Scientist: The target is a bacterial SMI1/KNR4 family protein, or possibly one domain of it: MIPTYWRNFITVNDIIGCDFEVSEEDDLSQLGADMRIMSIEQCISEATECYPGIVALKEGYVPVAMCLAGSGDYYYIKTTEGENGSLYRVYHDAVDGNHIASSGIEKVLNRYVSLL

The starting nanobody is: QVQLQESGGGLVQAGGSLRLSCAASGNTSSIYIMGWYRQAPGKERELVASININRIKLYADSVKGRFTISRDNAKNTVYLQMNSLKPEDTAVYYCAAAVTPEGGPFPRNPSAMPYWGQGTQVTVSS

Predicted complex (target, then binder):
Amino acid sequence: MIPTYWRNFITVNDIIGCDFEVSEEDDLSQLGADMRIMSIEQCISEATECYPGIVALKEGYVPVAMCLAGSGDYYYIKTTEGENGSLYRVYHDAVDGNHIASSGIEKVLNRYVSLL
Amino acid sequence: QVQLQESGGGLVQAGGSLRLSCAASGNTSSIYIMGWYRQAPGKERELVASININRIKLYADSVKGRFTISRDNAKNTVYLQMNSLKPEDTAVYYCAAAVTPEGGPFPRNPSAMPYWGQGTQVTVSS
């Protein structure tokens, strides 16, 4: 569910609970991102107990950071992209039936490792 | 090698502001991340804020919303704007830098930072 490469990334770097800020200029979606890295337990809870996480998981998106702006638009990785994958924003209201609407996902960083 | 020089520390009353500067010299093109740490008497040195070459910023929870880190690439200088200062912010503030490749050890652990400045005292009176 939560890939080993992500688990290693957050534990080796000791970033669980750390707050990262991506400016509007550097966020590919141009909204700016203000996030806190979630623990594995939090990621699992968000993916299995919350929308849009429940639906996003079926499409290979797993939540990895909470939104600090209060919108509920959490940050995700796509597991099919692997260790060099992008960081995404998934809007809290992105679910369209059994799918995540294309307008409900935006790329924030080309590679999530750029946070470090 | 990289050399770091802090400036801007001093005495200020609670609620006041200070701006710290850290100028880097030497082989600065290899710097991947720079950050500010602080150490109060009897306490361990702790990360305050960092900024990497992608301009992604990290803040300690205790300073978020009050402190802002920024970088002037033309001057190889990193700044820490400290607003709404509290007596608890009293410490020696250190600039640090690393050339660690992307995805390497994160600067939350001070031992990951090979280059350090000499420190600048910040004192916030109540």

How does it sit?

Colleague: Every structure and outcome here is computed, and none has been checked by experiment. Numbering runs sequentially along each chain, without an antibody scheme. The binder's CDR2 lies along a target strand: K57 pairs backbones with target E21, while I56 and L58 cover hydrophobic side chains. Binder R55 forms salt bridges with target E25 and D26, and binder Y32, N52 and F106 gather around the target's terminal L116.

Scientist: Suppose someone swapped in Y32H and P107L. Would that be an upgrade for binding?

Colleague: Yes, a predicted upgrade, and this variant becomes the running best. In CDR1, H32 keeps tyrosine's contact and backbone hydrogen bond with target L116. In CDR3, L107 reaches L116, where proline had no steady partner. Binder N54 also gains a hydrogen bond to target S114's backbone. Extra hydrophobic cover plausibly helps, though neither mutation is isolated.

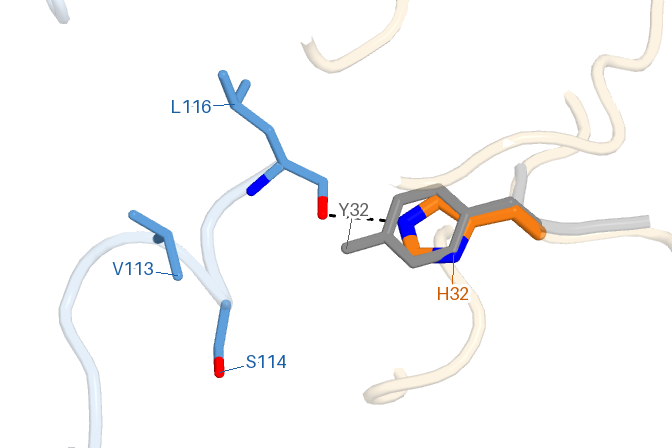
Y32H beside target V113, S114 and L116, with the old side chain gray, the new one orange and target residues blue. In every panel, a dashed line is a polar contact in that particular model; the text counts only contacts that most of the models share.

Scientist: I'd welcome your opinion on whether N54M pushes affinity up or down.

Colleague: Neither direction, the prediction suggests, so N54 stays. Methionine loses that CDR2 hydrogen bond and only grazes target D26 and S114. Binder R55 and K57 regain contacts with target E25 and E21, perhaps compensating.

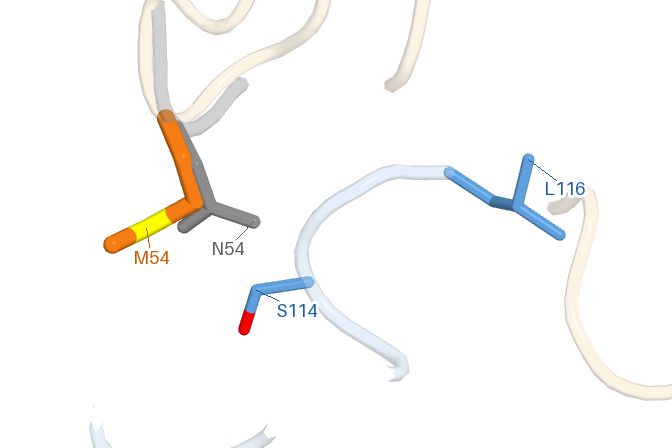
N54M with target S114 and L116.

Scientist: Pick the right word for binding with R55P and G103S: stronger or weaker?

Colleague: Far weaker, as modelled, and both are dropped. R55 had a salt bridge to target D26, while G103 in CDR3 only brushed target N13. The variant has no reliable placement. Proline removes the charge and restricts the backbone, but losing glycine's flexibility could also matter.

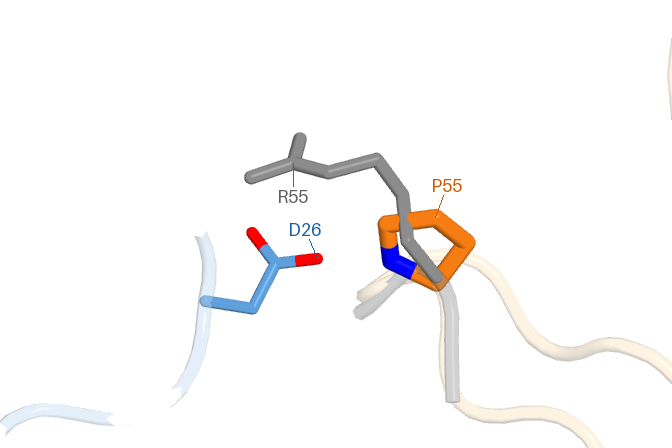
R55P with target D26.

Scientist: If I56M and F106W were made, would binding suffer?

Colleague: Yes, it is expected to suffer, so the running best stands. M56 keeps target V22, L109 and L115 and adds D26, but loses F20 and S114. Branched isoleucine may fit this hydrophobic patch better. Tryptophan, like F106 in the running best, finds no steady partner, and framework K64 loses its salt bridge to target D19.

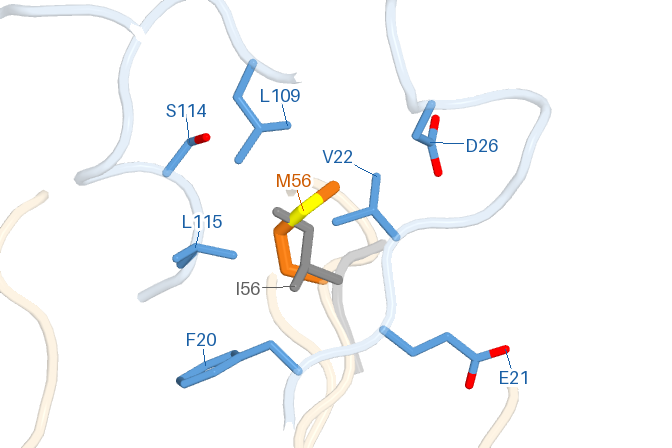
I56M among target F20, E21, V22, D26, L109, S114 and L115.

Scientist: Do K57W and Y59R weaken or strengthen binding?

Colleague: Neither; predicted binding is steady, and they aren't kept. Both CDR2 positions retain their backbone hydrogen bonds, to target E21 and D19 respectively. W57 also rests against E21, and R59 adds salt bridges to target D19, E21 and D34. Binder K64 loses its bridge to D19, however, so the new charge may partly just replace an existing interaction.

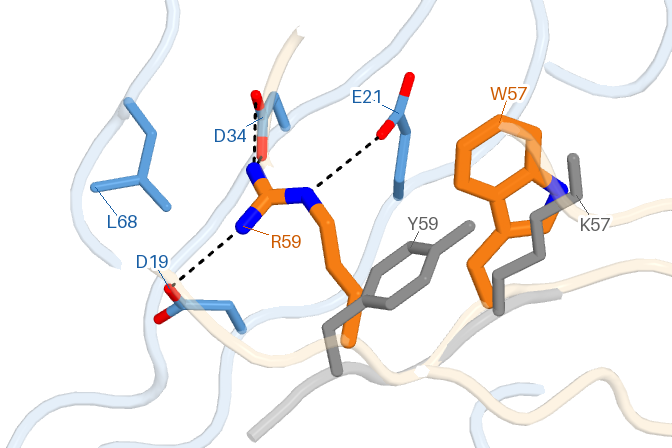
Y59R and K57W with target D19, E21, D34 and L68.

Scientist: Are N52I and R108W tolerated without loss of affinity?

Colleague: No, much predicted affinity is lost, and both are discarded. N52 hydrogen-bonded to the backbone of target S114, L115 and L116, which isoleucine's side chain cannot do. In CDR3, R108 touched target D14 and C18 and bonded to I16's backbone. The variant's position is too uncertain to reveal new contacts, and either mutation could be responsible.

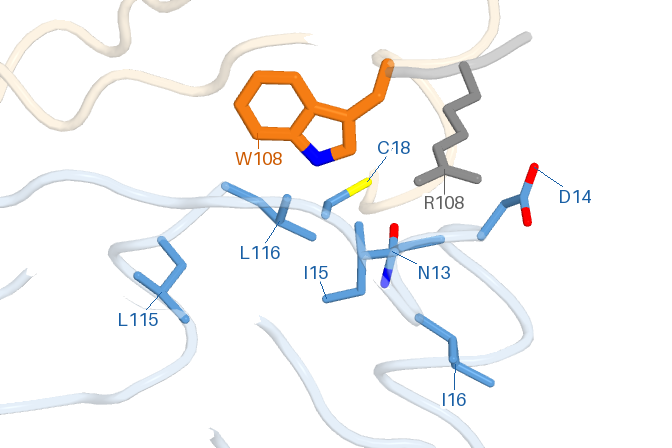
R108W, laid onto the earlier design's pose, with target N13, D14, I15, I16, C18, L115 and L116.

Scientist: Would swapping in N54L and K57P be an upgrade?

Colleague: No, a large predicted downgrade, with no dependable docking, so neither carries forward. Leucine cannot make N54's hydrogen bond to target S114, but methionine was tolerated there. I therefore suspect P57, which lacks the backbone NH used in strand pairing and may disrupt the link to target E21.

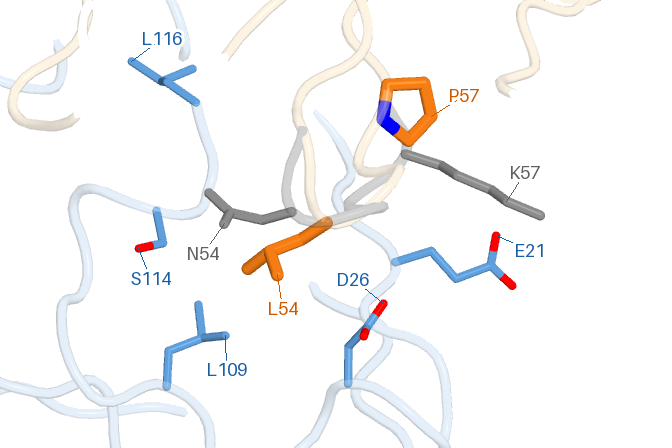
N54L and K57P with target E21, D26, L109, S114 and L116.

Scientist: Do F106V and R108L push affinity up or down?

Colleague: Up, by prediction, making this variant the running best. V106 touches target L116, where phenylalanine had no steady contact. L108 gives up arginine's contacts with target D14, I16 and C18 to join it. Compact aliphatic side chains seem to suit that leucine, though the two share any credit. Elsewhere, binder R55 regains target E25, while binder I56 loses F20 and S114.

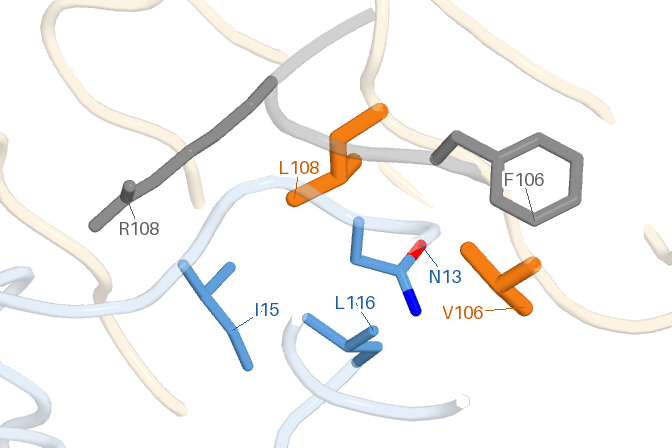
R108L and F106V with target N13, I15 and L116, the old binder laid onto the new pose.

Scientist: Is the N109P variant's binding stronger or weaker?

Colleague: Stronger in the model, and it becomes the running best. This CDR3 asparagine scarcely reached target V12, whereas proline sits against helical V12 and N13. Its ring offers a nonpolar surface and may also steady the loop.

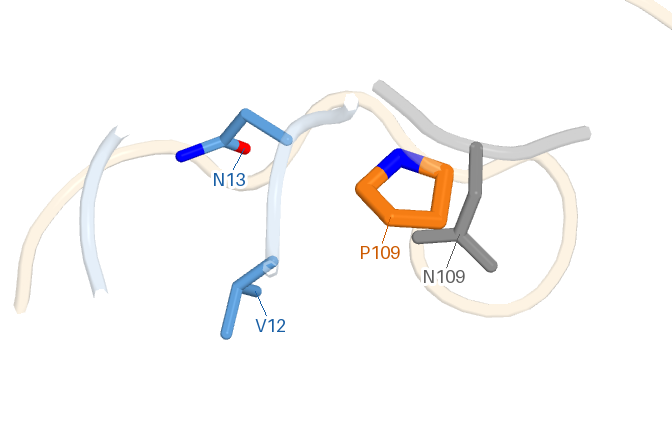
N109P with target V12 and N13.

Scientist: Would binding suffer with I33L?

Colleague: Yes, severely, the prediction says, so I33 stays. This CDR1 residue only skimmed target L116, yet the variant has no trustworthy placement. Contacts don't explain it; perhaps isoleucine's shape supports the neighboring loops.

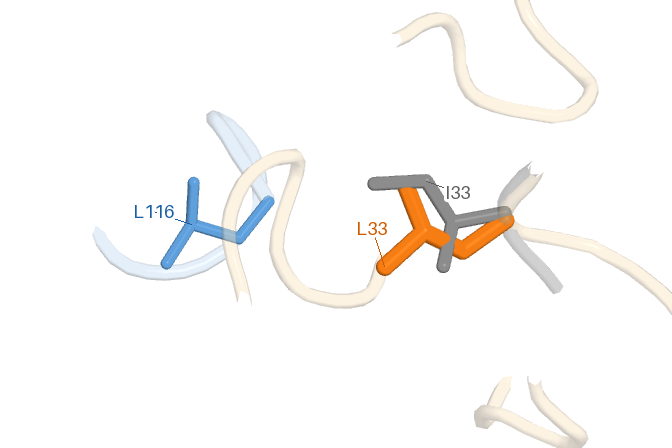
I33L, laid onto the earlier design's pose, with target L116.

Scientist: Do T28V and P101I weaken or strengthen binding?

Colleague: Neither; computed binding holds level, and the running best is unchanged. Position 28 in CDR1 and position 101 in CDR3 have no lasting target contact before or after, so the new side chains appear to have nothing to grip.

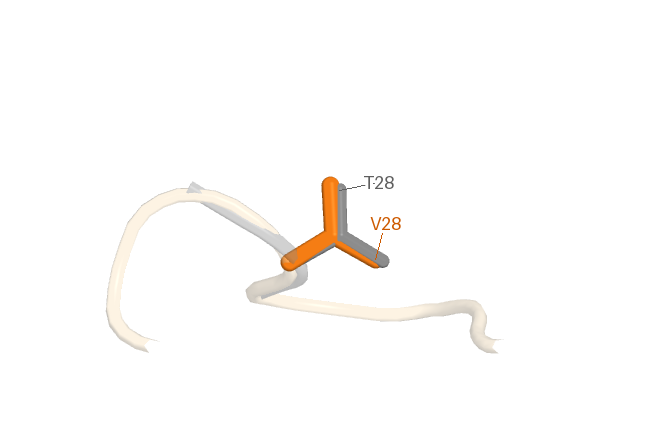
T28V, with no target residue close enough to draw.

Scientist: Are L58S and Y59P tolerated?

Colleague: No, predicted affinity falls sharply, and both are set aside. L58 covered target C18 and F20, while Y59 paired backbones with target D19 and leaned on E21. No convincing arrangement emerges for the variant. Serine removes hydrophobic bulk and proline probably disturbs the pairing, so either could do the damage.

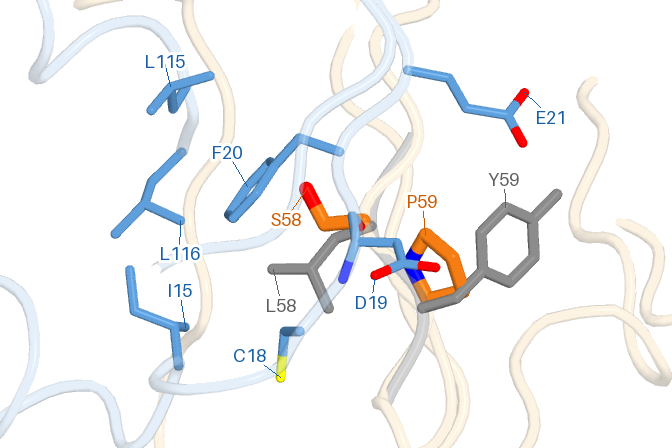
L58S and Y59P, laid onto the earlier design's pose, with target I15, C18, D19, F20, E21, L115 and L116.

Scientist: Suppose Y59F and L108Y went in. An upgrade?

Colleague: No, a steep downgrade is predicted, and neither is kept. F59 preserves tyrosine's contacts with target D19 and E21. Y108 still touches target L116, but its backbone hydrogen bond to target N13 disappears, and binder V106 loses L116. The larger ring may unsettle CDR3, though it isn't tested alone.

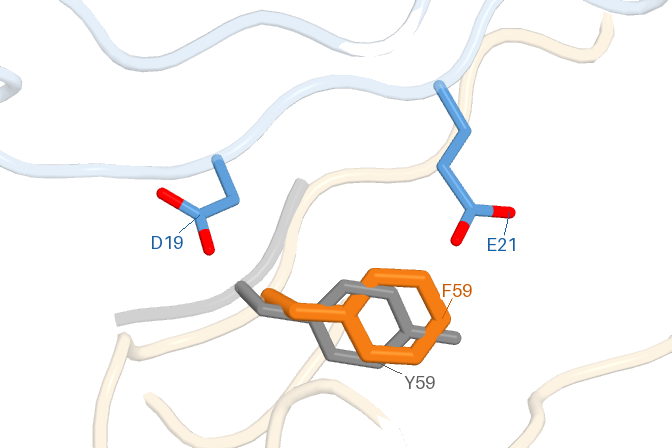
Y59F with target D19 and E21.

Scientist: Does E102P push affinity up or down?

Colleague: Far down, as computed, so E102 stays. Although it bonded to target R111 and S114 at the start, it has no steady contact in the running best, and neither does proline. Contacts leave this unexplained; proline might distort CDR3.

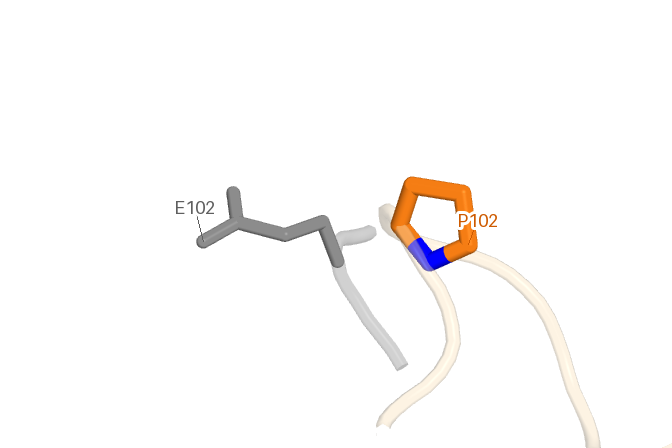
E102P, with no target residue close enough to draw.

Scientist: And P109G: stronger or weaker?

Colleague: Much weaker by prediction, so proline remains. Glycine loses the contacts with target V12 and N13, and neighboring binder L108 loses its backbone bond to N13. That fits the idea that proline supplies both surface and stiffness.

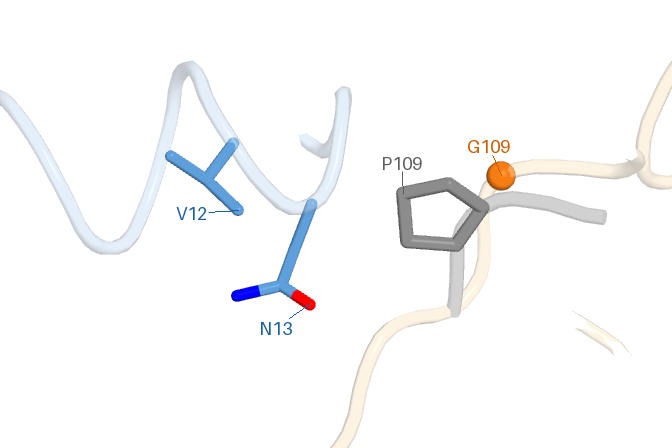
P109G with target V12 and N13.

Scientist: If N52L and I56Y were made, would binding suffer?

Colleague: Yes, heavily in the model, which finds no credible placement, and both are dropped. Leucine cannot supply N52's hydrogen bonds to target S114, L115 and L116. Tyrosine may be too bulky for I56's place against target V22, L109 and L115. Their effects can't be separated.

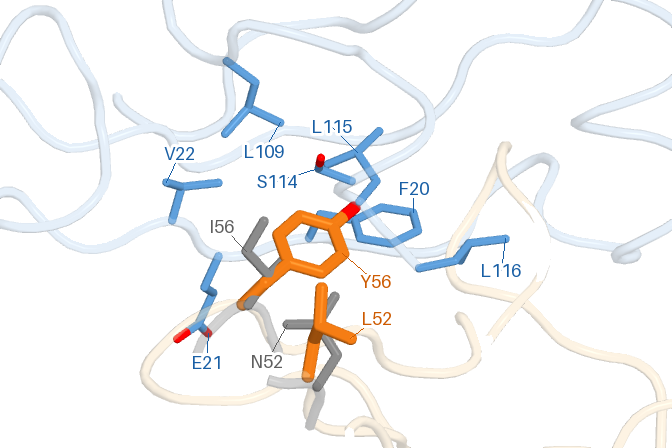
I56Y and N52L, laid onto the earlier design's pose, with target F20, E21, V22, L109, S114, L115 and L116.

Scientist: Which design comes out best overall?

Colleague: The one carrying Y32H, F106V, P107L, R108L and N109P. It has a confidently modelled interface and far better predicted binding than the start. Its sequence is: QVQLQESGGGLVQAGGSLRLSCAASGNTSSIHIMGWYRQAPGKERELVASININRIKLYADSVKGRFTISRDNAKNTVYLQMNSLKPEDTAVYYCAAAVTPEGGPVLLPPSAMPYWGQGTQVTVSS

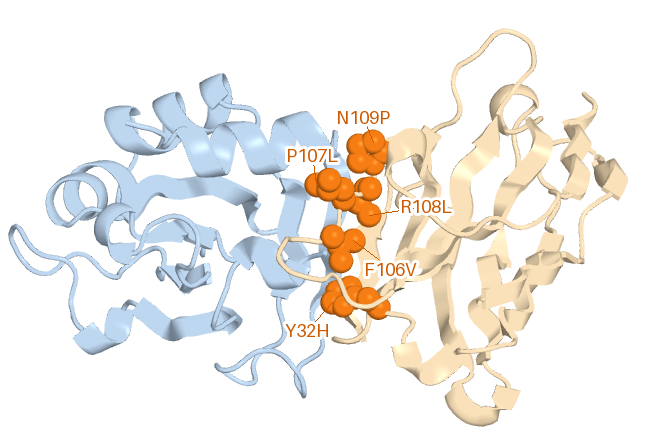
The whole final complex, target pale blue and binder pale orange, with side chains that differ from the start as orange spheres.

Scientist: So what does this target want from a binder?

Colleague: The predictions favor a CDR2 whose backbone at 57 and 59 pairs with target E21 and D19, with some freedom in those side chains. Beside that, they favor hydrophobic I56 and L58, positive R55 facing target E25 and D26, and polar N52 bonding to the target's terminal backbone, assisted by H32. In CDR3, they favor compact aliphatic residues at 106 and 108 against target L116, and proline at 109 against target V12 and N13.

They argue against I33L, E102P and P109G, each costly alone. On the less certain evidence of paired mutations, they also disfavor prolines at 55, 57 or 59, hydrophobic replacements for N52, and aromatic rings at 56 or 108.